Client: The target is an IstB-like ATP binding protein from Pseudomonadota: MTMTLPEIERALGQLRLSGVRDTLETRVLQAQGSQQPFLETFALILQDELDRRQSRLIERRYKLSGLEDKLTLAEFDWGFNPKVPRQTCFQLHTLKFIAAGDNALIIGKPGTGKSHVAKAVAYQAVLQGHKVQYLETDDFFRGC

The starting minibinder is: MKKLIKKIKKYFKNYKIIFPDEDDDVLIVIVFKSSKKRAKRILKRLKKDLPPGYNIILIVISDDNEDFED

Structure prediction before any mutation:
């Protein structure tokens, strides 16, 4: 007895495979149209679920991080303060210093772009799946 | 400021971006790998020496060994 599409979707829900459920029909139609080998189609379906789970992990890491913005270095206005060392900021953004056990220390006046760079590095760490905490003294005082 | 920076450097191996407007350095950002418990302790100790109008941002990257899995 072959399962119907609604029965398959119900089973995928019970197995908590909503990434598969959301793309299954599209993947099947694409495979039929291109006569794609089954193993290739199955790998794409599995990757869809892996991608969904990674996205949910990143969202959870973001929610727990205390970041209120999703700032990136691509959005940073390097003309705003040309004294900001662009190459060093991109090197920080690679996160290689974290793996090396090094630290980054950024010092200067508020409003000079340092917050944006710091938040962008933090958000990149979240996107890489790290557990990140953004702690600021003003937020700490507010919690009193 | 020099005392606070010296204290910060005790806890960290440094990599920093320096802006030349030195007269009022009121924002300090530290990005480092640590447990959440250690990071909160460091913040509390640094806060005791924090002059009025200064702000410290900690961006703490936790070790995988201290992460909870789903």
């Amino acid at each position: 007895m072959t399962m119907t599409l609604p029965e398959i979707e119900r089973a995928l829900g019970q197995l908590r495979l909503s990434g598969v459920r959301d793309t299954l029909e599209t993947r099947v139609l694409q495979a039929q149209g291109s006569q794609q080998p089954f193993l290739e189609t199955f790998a794409l379906i599995l990757q869809d679920e892996l991608d969904r789970r990674q996205s949910r992990l990143i969202e959870r890491r973001y929610k727990l991080s205390g970041l209120e913005d999703k700032l990136t270095l691509a959005e940073f206005d390097w003309g705003f303060n040309p004294k900001v060392p662009r190459q060093t900021c991109f090197q920080l953004h690679t996160l290689k210093f974290i793996a090396a056990g090094d630290n980054a220390l950024i010092i200067g006046k508020p409003g000079t772009g340092k917050s944006h760079v710091a938040k962008a590095v933090a958000y990149q760490a979240v996107l890489q799946g790290h557990k990140v905490q953004y702690l600021e003294t003003d937020d700490f005082f507010r919690g009193c | 400021m020099k005392k606070l920076i010296k204290k910060i450097k005790k806890y960290f191996k440094n990599y920093k971006i320096i802006f030349p407007d030195e007269d009022d350095d009121v924002l300090i950002v530290i990005v480092f790998k640590s447990s959440k418990k250690r990071a909160k302790r460091i913040l509390k100790r640094l806060k005791k020496d924090l002059p009025p109008g200064y702000n410290i941002i900690l961006i703490v990257i936790s070790d995988d060994n201290e992460d909870f899995e789903d």

Where do they meet?

Consultant: The binder's second and third strands pair with target strands around Ile106 and Leu135, and its second helix rests against the latter. All structures and binding changes here are computed, not measured.

Client: Take Tyr15His + Pro20Thr + Val26Met. Binder Tyr15 grazes target Leu105, while loop residues Pro20 and Val26 touch target Lys83 and Pro110. Is the variant a predicted upgrade or downgrade?

Consultant: Neither; a sideways move. Thr20 shifts to target Pro85, while His15 and Met26 contact little, suggesting adaptable edges.

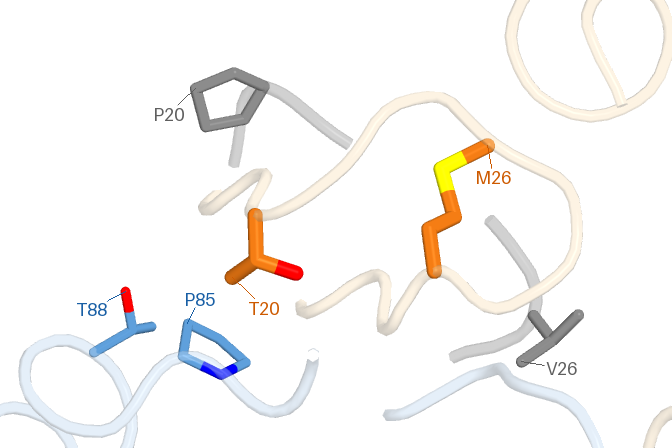
Val26Met and Pro20Thr overlaid near target Pro85 and Thr88, with old side chains gray, new ones orange and target residues blue. Each close-up shows one of several predicted models, with close polar atoms joined by dashes; the description keeps to bonds found in a majority of the models.

Client: Binder Asp25 touches target Ile107; second-strand Leu27 and Val29 pair with target Gly108 and Ile106. How do the predictions rate Asp25Arg + Leu27Ile + Val29Ile?

Consultant: Neutral. Arg25 meets target Lys109. The isoleucines lose the backbone bonds but touch target Lys114, Leu92 and Ile106, perhaps compensating.

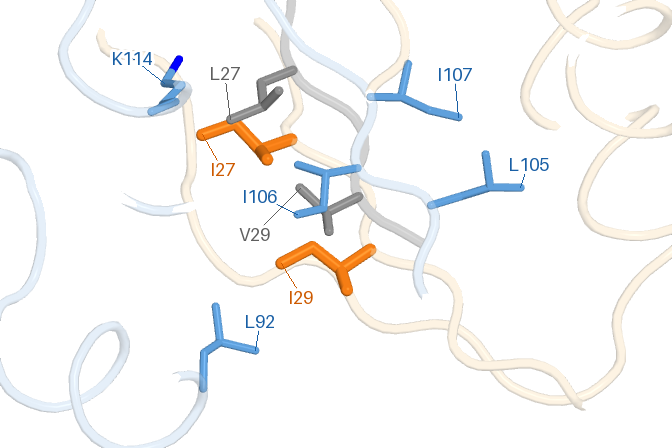
Leu27Ile and Val29Ile overlaid near target Leu92, Ile106 and Lys114.

Client: Binder Val26 touches target Pro110, third-strand Asn55 and Ile56 bond to target Thr137, and Glu66 grazes target Lys131. Does Val26Ala + Asn55Arg + Ile56Leu + Glu66Asp improve predicted binding, or is it a liability?

Consultant: Neither. Arg55 trades hydrogen bonds for a salt bridge to target Glu136, possibly an even exchange. Ala26 and Leu56 preserve their contacts.

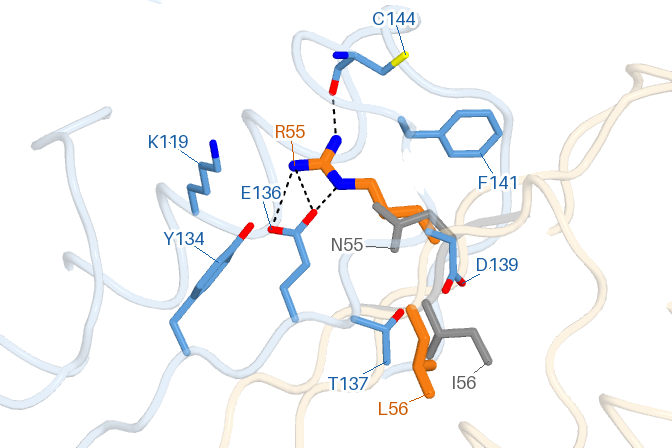
Asn55Arg and Ile56Leu near target Glu136 and Thr137.

Client: Next is Phe19Tyr + Asp21Leu + Phe32Ala + Asp70Tyr. The first two barely engage; binder Phe32 touches target Asn103, and Asp70 pairs with target Arg60. Upgrade or downgrade?

Consultant: A predicted sideways move. Tyr19 hydrogen-bonds to target Lys83's backbone and touches target Pro85, perhaps offsetting the lost Phe32 packing and Asp70 salt bridge.

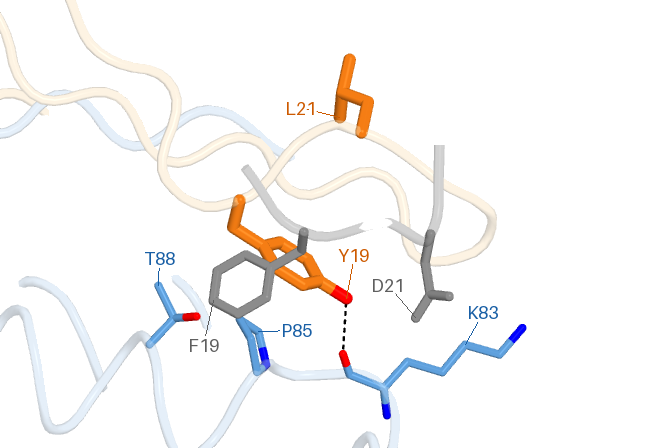
Phe19Tyr and Asp21Leu overlaid near target Lys83, Pro85 and Thr88.

Client: Rate Phe12Leu + Asp21Ser + Ile30His. The two loop residues only skim the target; binder Ile30 lies against target Leu105.

Consultant: Neutral, as modelled. His30 finds target Phe97 and Asp102 while binder Val31 loses that phenylalanine, so packing seems merely redistributed.

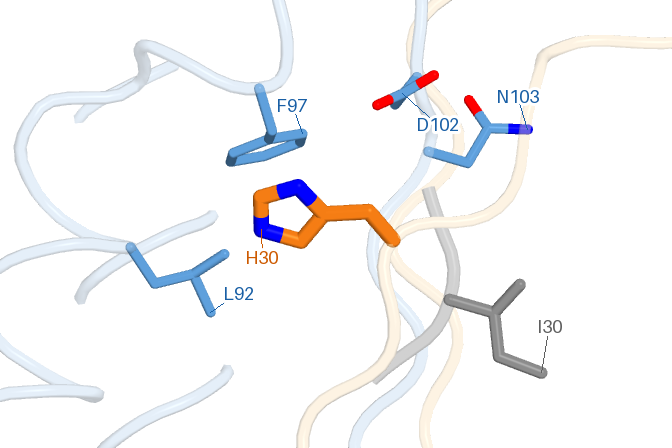
Ile30His overlaid near target Phe97 and Asp102.

Client: Does Lys13Arg + Ile59Val + Ile61Thr improve binding? Binder Lys13 has no stable partner, while third-strand Ile59 and Ile61 cover target Ala118, Tyr134, Ile98 and Val132.

Consultant: It's a predicted liability. New hydrogen bonds form, but of those packing partners only Ile98 remains. This largely nonpolar patch probably prefers larger hydrophobic side chains.

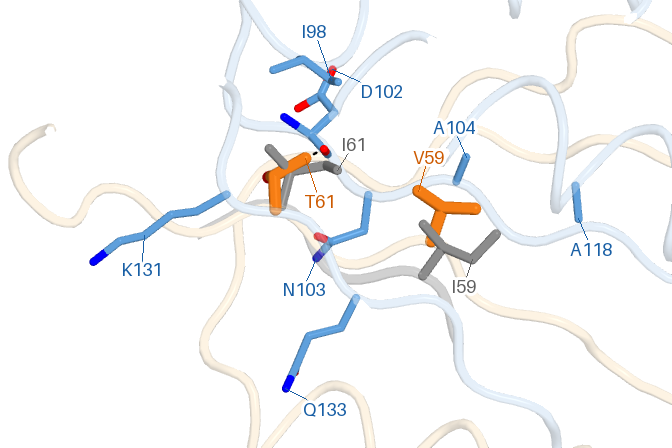
Ile59Val and Ile61Thr near target Ile98, Ala104 and Ala118.

Client: Is Tyr15Leu + Ile17Lys + Phe19Arg + Tyr54His an upgrade or a downgrade? The three first-strand residues brush target Leu105 or Ile107, and Tyr54 brushes target Thr137.

Consultant: A large predicted downgrade, with no reliable pose to interpret. Placing two positive charges beside nonpolar residues may be costly.

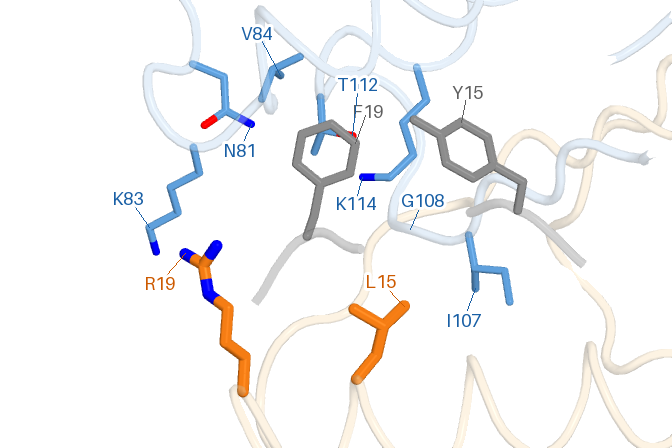
Phe19Arg and Tyr15Leu laid onto the earlier pose, near target Val84 and Ile107.

Client: Rate Ile28Ala + Val31Lys + Lys36Ala. Second-strand Ile28 grazes target Ile107, Val31 contacts target Phe97 and Ala104, and helical Lys36 touches target Gln133.

Consultant: It helps predicted binding and becomes the working design. Ala28 pairs backbones with target Ile107, Lys31 lies against target Phe97 and Asp102, and Ala36 disengages. The strand appears to reseat, though no substitution can be credited alone.

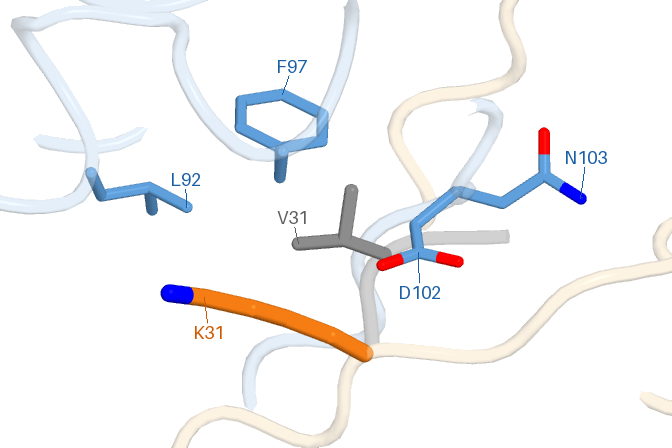
Val31Lys overlaid near target Phe97 and Asp102.

Client: Binder Phe19 is now free, Val26 touches target Lys83, Val84 and Thr112, and Asn55 contacts target Gly108, Lys114 and Glu136. Is Phe19Tyr + Val26Thr + Asn55Glu an improvement or a liability?

Consultant: It improves computed binding, and all three carry forward. Glu55 forms a salt bridge with target Lys114, a plausible contributor, since Tyr19 only brushes the target and Thr26 retains just Lys83.

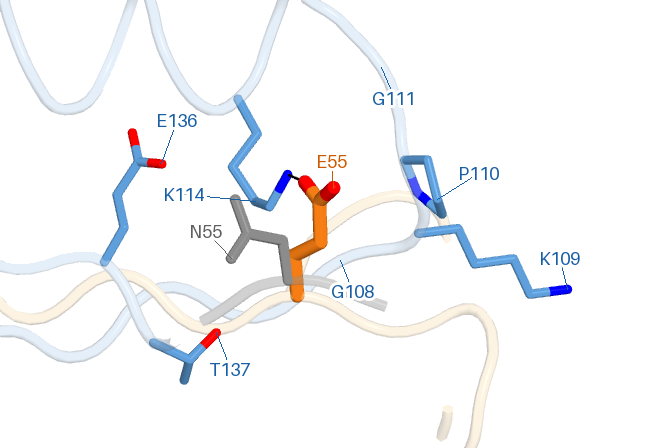
Asn55Glu near target Gly108, Pro110 and Lys114.

Client: Consider Ile30Asn + Phe32Leu + Leu46Ala + Glu55Val. Binder Ile30 and Phe32 cover target Leu105, helical Leu46 grazes it, and Glu55 holds that salt bridge. Upgrade or downgrade?

Consultant: A steep predicted downgrade. Val55 cannot form the bridge, and Leu32 and Ala46 leave target Leu105, although Asn30 still touches it. Both losses may matter.

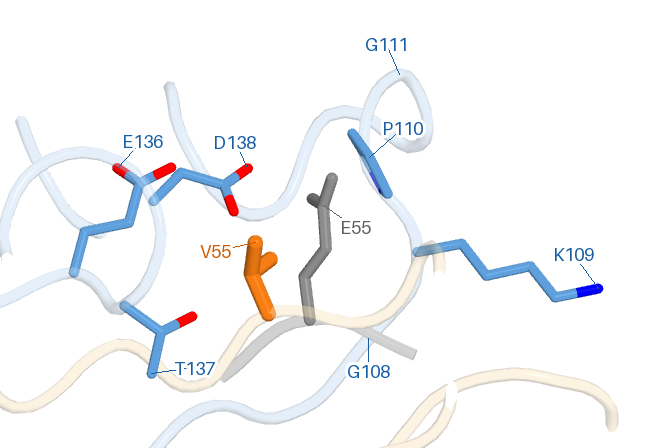
Glu55Val near target Gly108 and Asp138.

Client: Rate Ile30Ser + Val60Ile + Asp64Asn. Binder Ile30 covers target Leu105, Val60 pairs with target Gln133, and Asp64 skims target Lys131.

Consultant: It hurts predicted binding badly. Both strand positions keep their backbone bonds, but Ser30 loses the packing. Serine may be too small, given that histidine is tolerated in the starting design.

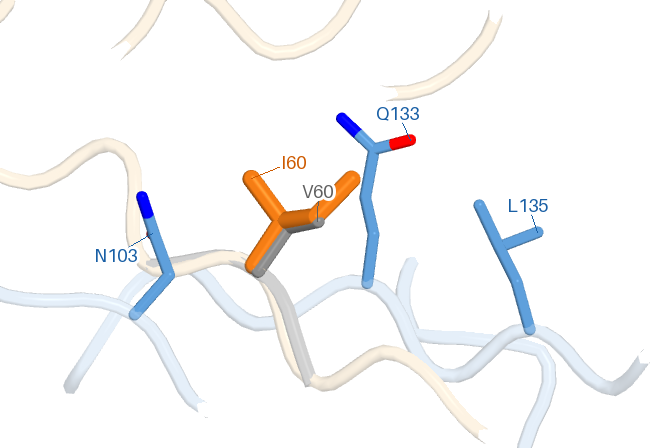
Val60Ile near target Asn103, Gln133 and Leu135.

Client: Does Tyr19Asp + Leu50Phe + Tyr54Gln + Glu66Leu improve binding? The first two make glancing contacts; loop residue Tyr54 rests on target Gly108 and Lys109, and Glu66 bridges to target Arg61 and Lys131.

Consultant: It's a major predicted liability. Gln54 barely reaches the target and the other three disengage. Losing aromatic packing and salt bridges together probably contributes.

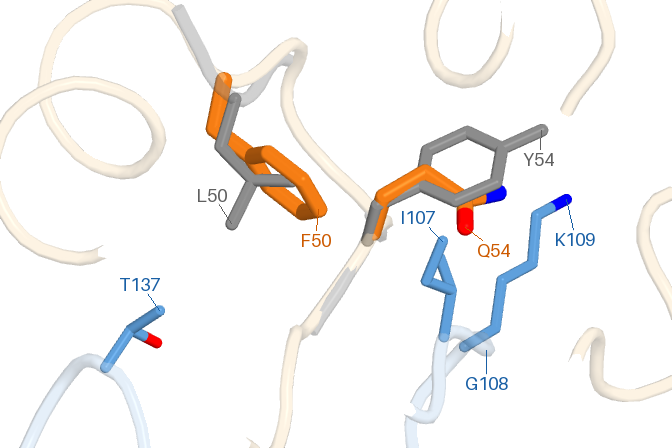
Tyr54Gln and Leu50Phe near target Gly108, Lys109 and Thr137.

Client: Helical Leu43 and third-strand Ile56 touch target Thr137, Ile59 touches target Ala118 and Val121, and Val60 pairs with target Gln133. Is Leu43Tyr + Ile56Leu + Ile59Leu + Val60Ala an upgrade or a downgrade?

Consultant: A predicted upgrade, and the new working design. Tyr43 keeps leucine's packing and adds hydrogen bonds to the backbone of target Glu136 and Thr137, which may explain the gain. Leu59 touches target Ala104, Val121 and Tyr134, while Leu56 and Ala60 preserve strand pairing.

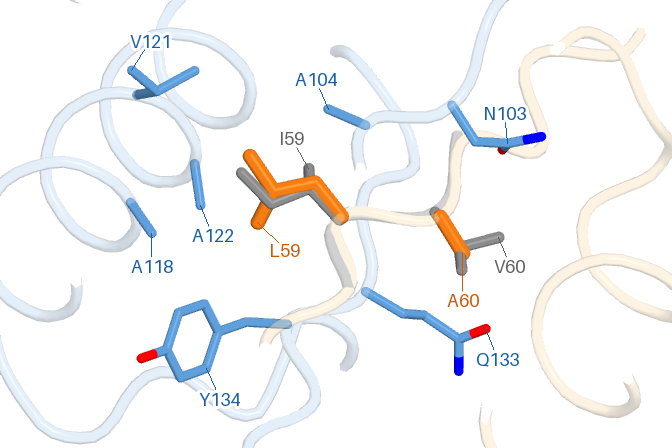
Ile59Leu and Val60Ala near target Ala104, Val121, Gln133 and Tyr134.

Client: Rate Tyr54His + Glu55Tyr + Phe68Tyr. Binder Tyr54 touches target Lys109, Glu55 bridges to target Lys114, and the tail's Phe68 touches target Leu50 and Arg53.

Consultant: It hurts, by prediction. His54 keeps its contacts, but Tyr55 gives up the salt bridge and Tyr68 loosens. Packing apparently cannot replace the charge pair.

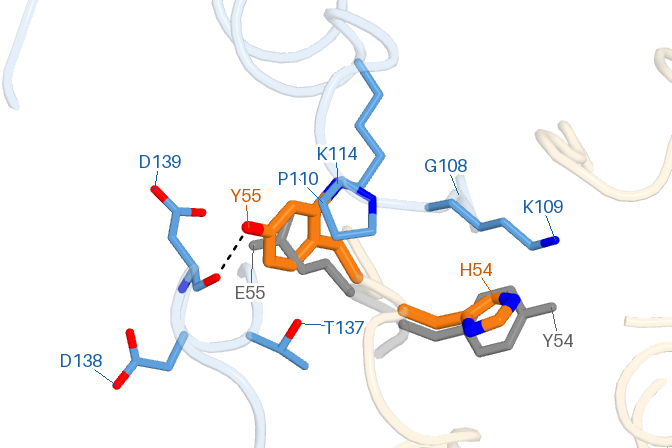
Glu55Tyr and Tyr54His near target Lys109, Pro110 and Lys114.

Client: Is Phe32Ile + Lys33Arg + Lys40Arg an improvement or a liability? Binder Phe32 covers target Leu105, Lys33 bridges to target Asp102, and helical Lys40 bonds to target Gln133.

Consultant: Neither; it's computed as neutral. All those interactions survive, probably because each side chain keeps its hydrophobic or positive character.

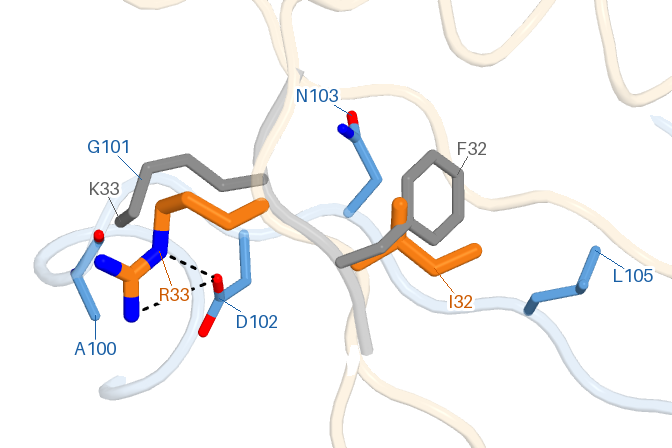
Phe32Ile and Lys33Arg near target Asp102, Asn103 and Leu105.

Client: Binder Tyr19 and Leu27 touch target Pro85, and Leu56 sits against target Leu105, Ile107 and Thr137. Is Tyr19Phe + Leu27Gln + Leu56Lys an upgrade or a downgrade?

Consultant: A predicted downgrade. Phe19 disengages, Gln27 moves to target Phe90, and Lys56 keeps only its backbone's bonds. A charge likely suits that nonpolar surface poorly.

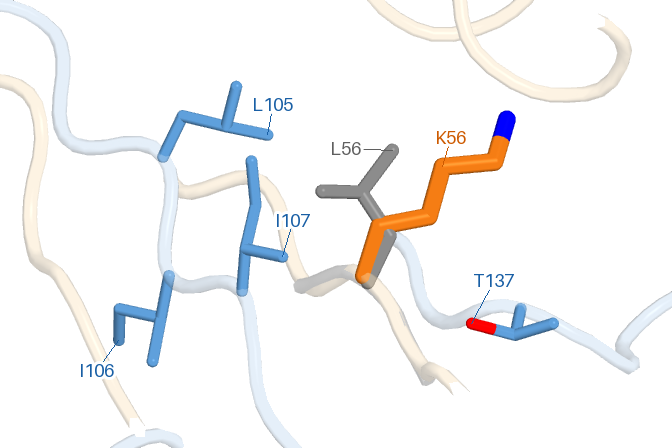
Leu56Lys near target Leu105, Ile107 and Thr137.

Client: Rate Phe32Ile + Lys33Arg + Leu59Ile. Binder Phe32 and Lys33 still contact target Leu105 and Asp102; Leu59 touches target Ala104, Val121 and Tyr134.

Consultant: Neutral in the predictions. Ile32 and Arg33 behave as before, and Ile59 exchanges target Tyr134 for Ala118 and Ala122. Either isomer seems to fill the space.

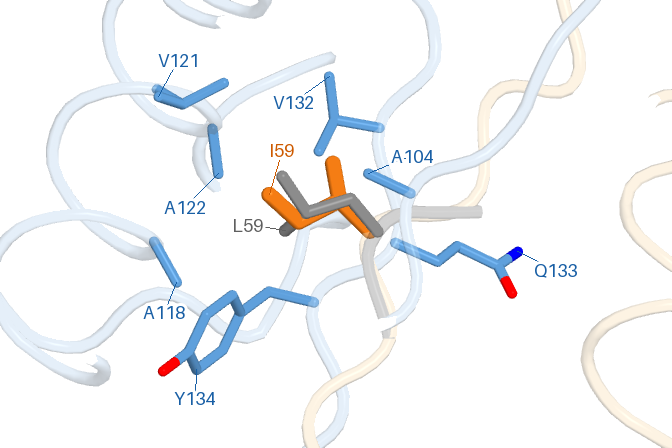
Leu59Ile near target Ala118, Val121, Ala122 and Tyr134.

Client: Does Phe12Tyr + Tyr43Ser + Ala60Met improve binding? Binder Phe12 touches target Leu105, Tyr43 bonds to target Glu136 and Thr137, and Ala60 pairs with target Gln133.

Consultant: It's a severe predicted liability. Tyr12 loses contact, and Ser43 loses tyrosine's packing and hydrogen bonds, presumably being too short. Met60 gains packing without rescuing the variant.

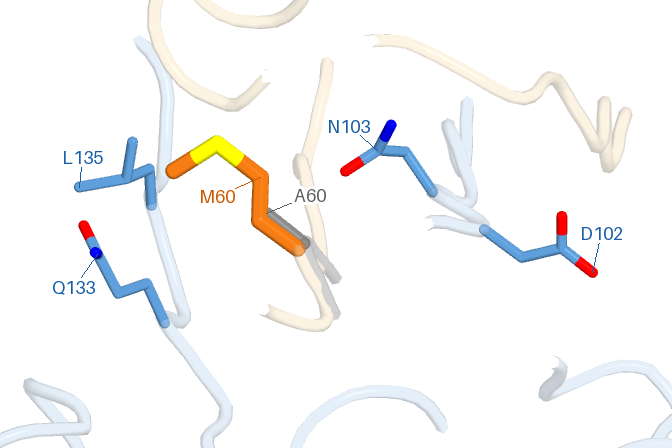
Ala60Met near target Asn103, Gln133 and Leu135.

Client: Which design comes out best?

Consultant: The working design, predicted to bind far better than the start: MKKLIKKIKKYFKNYKIIYPDEDDDTLAVIKFKSSAKRAKRIYKRLKKDLPPGYELILLAISDDNEDFED

It carries Phe19Tyr + Val26Thr + Ile28Ala + Val31Lys + Lys36Ala + Leu43Tyr + Asn55Glu + Ile56Leu + Ile59Leu + Val60Ala.

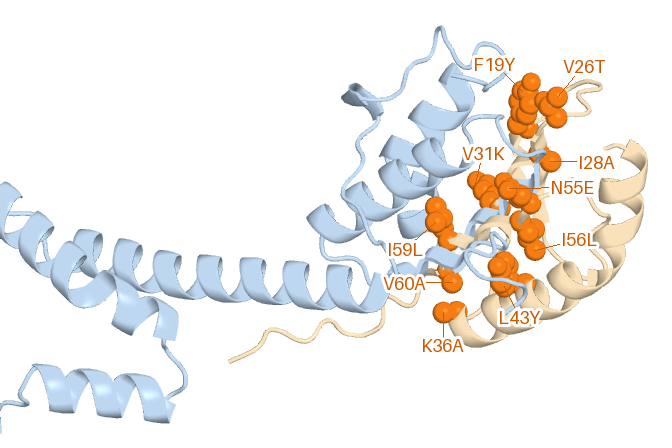
The final complex, with the target pale blue, the binder pale orange and substituted side chains as orange spheres.

Client: What does this target want from a binder?

Consultant: The predictions favor backbone pairing through the binder's second and third strands, supported by sizeable hydrophobic side chains at binder positions 30, 32, 56, 59 and 61. Around these, they favor tyrosine at 43 to reach the target's backbone, glutamate at 55 facing target Lys114, and a positive charge at 33 facing target Asp102. Alanine suffices at 28 and 60, where the backbone makes the contact.

They disfavor charges or small polar residues against target Leu105 and Ile107, shrinking binder positions 43, 59 or 61, and removing the salt bridge at 55. Since substitutions come in groups, these individual preferences remain inferences.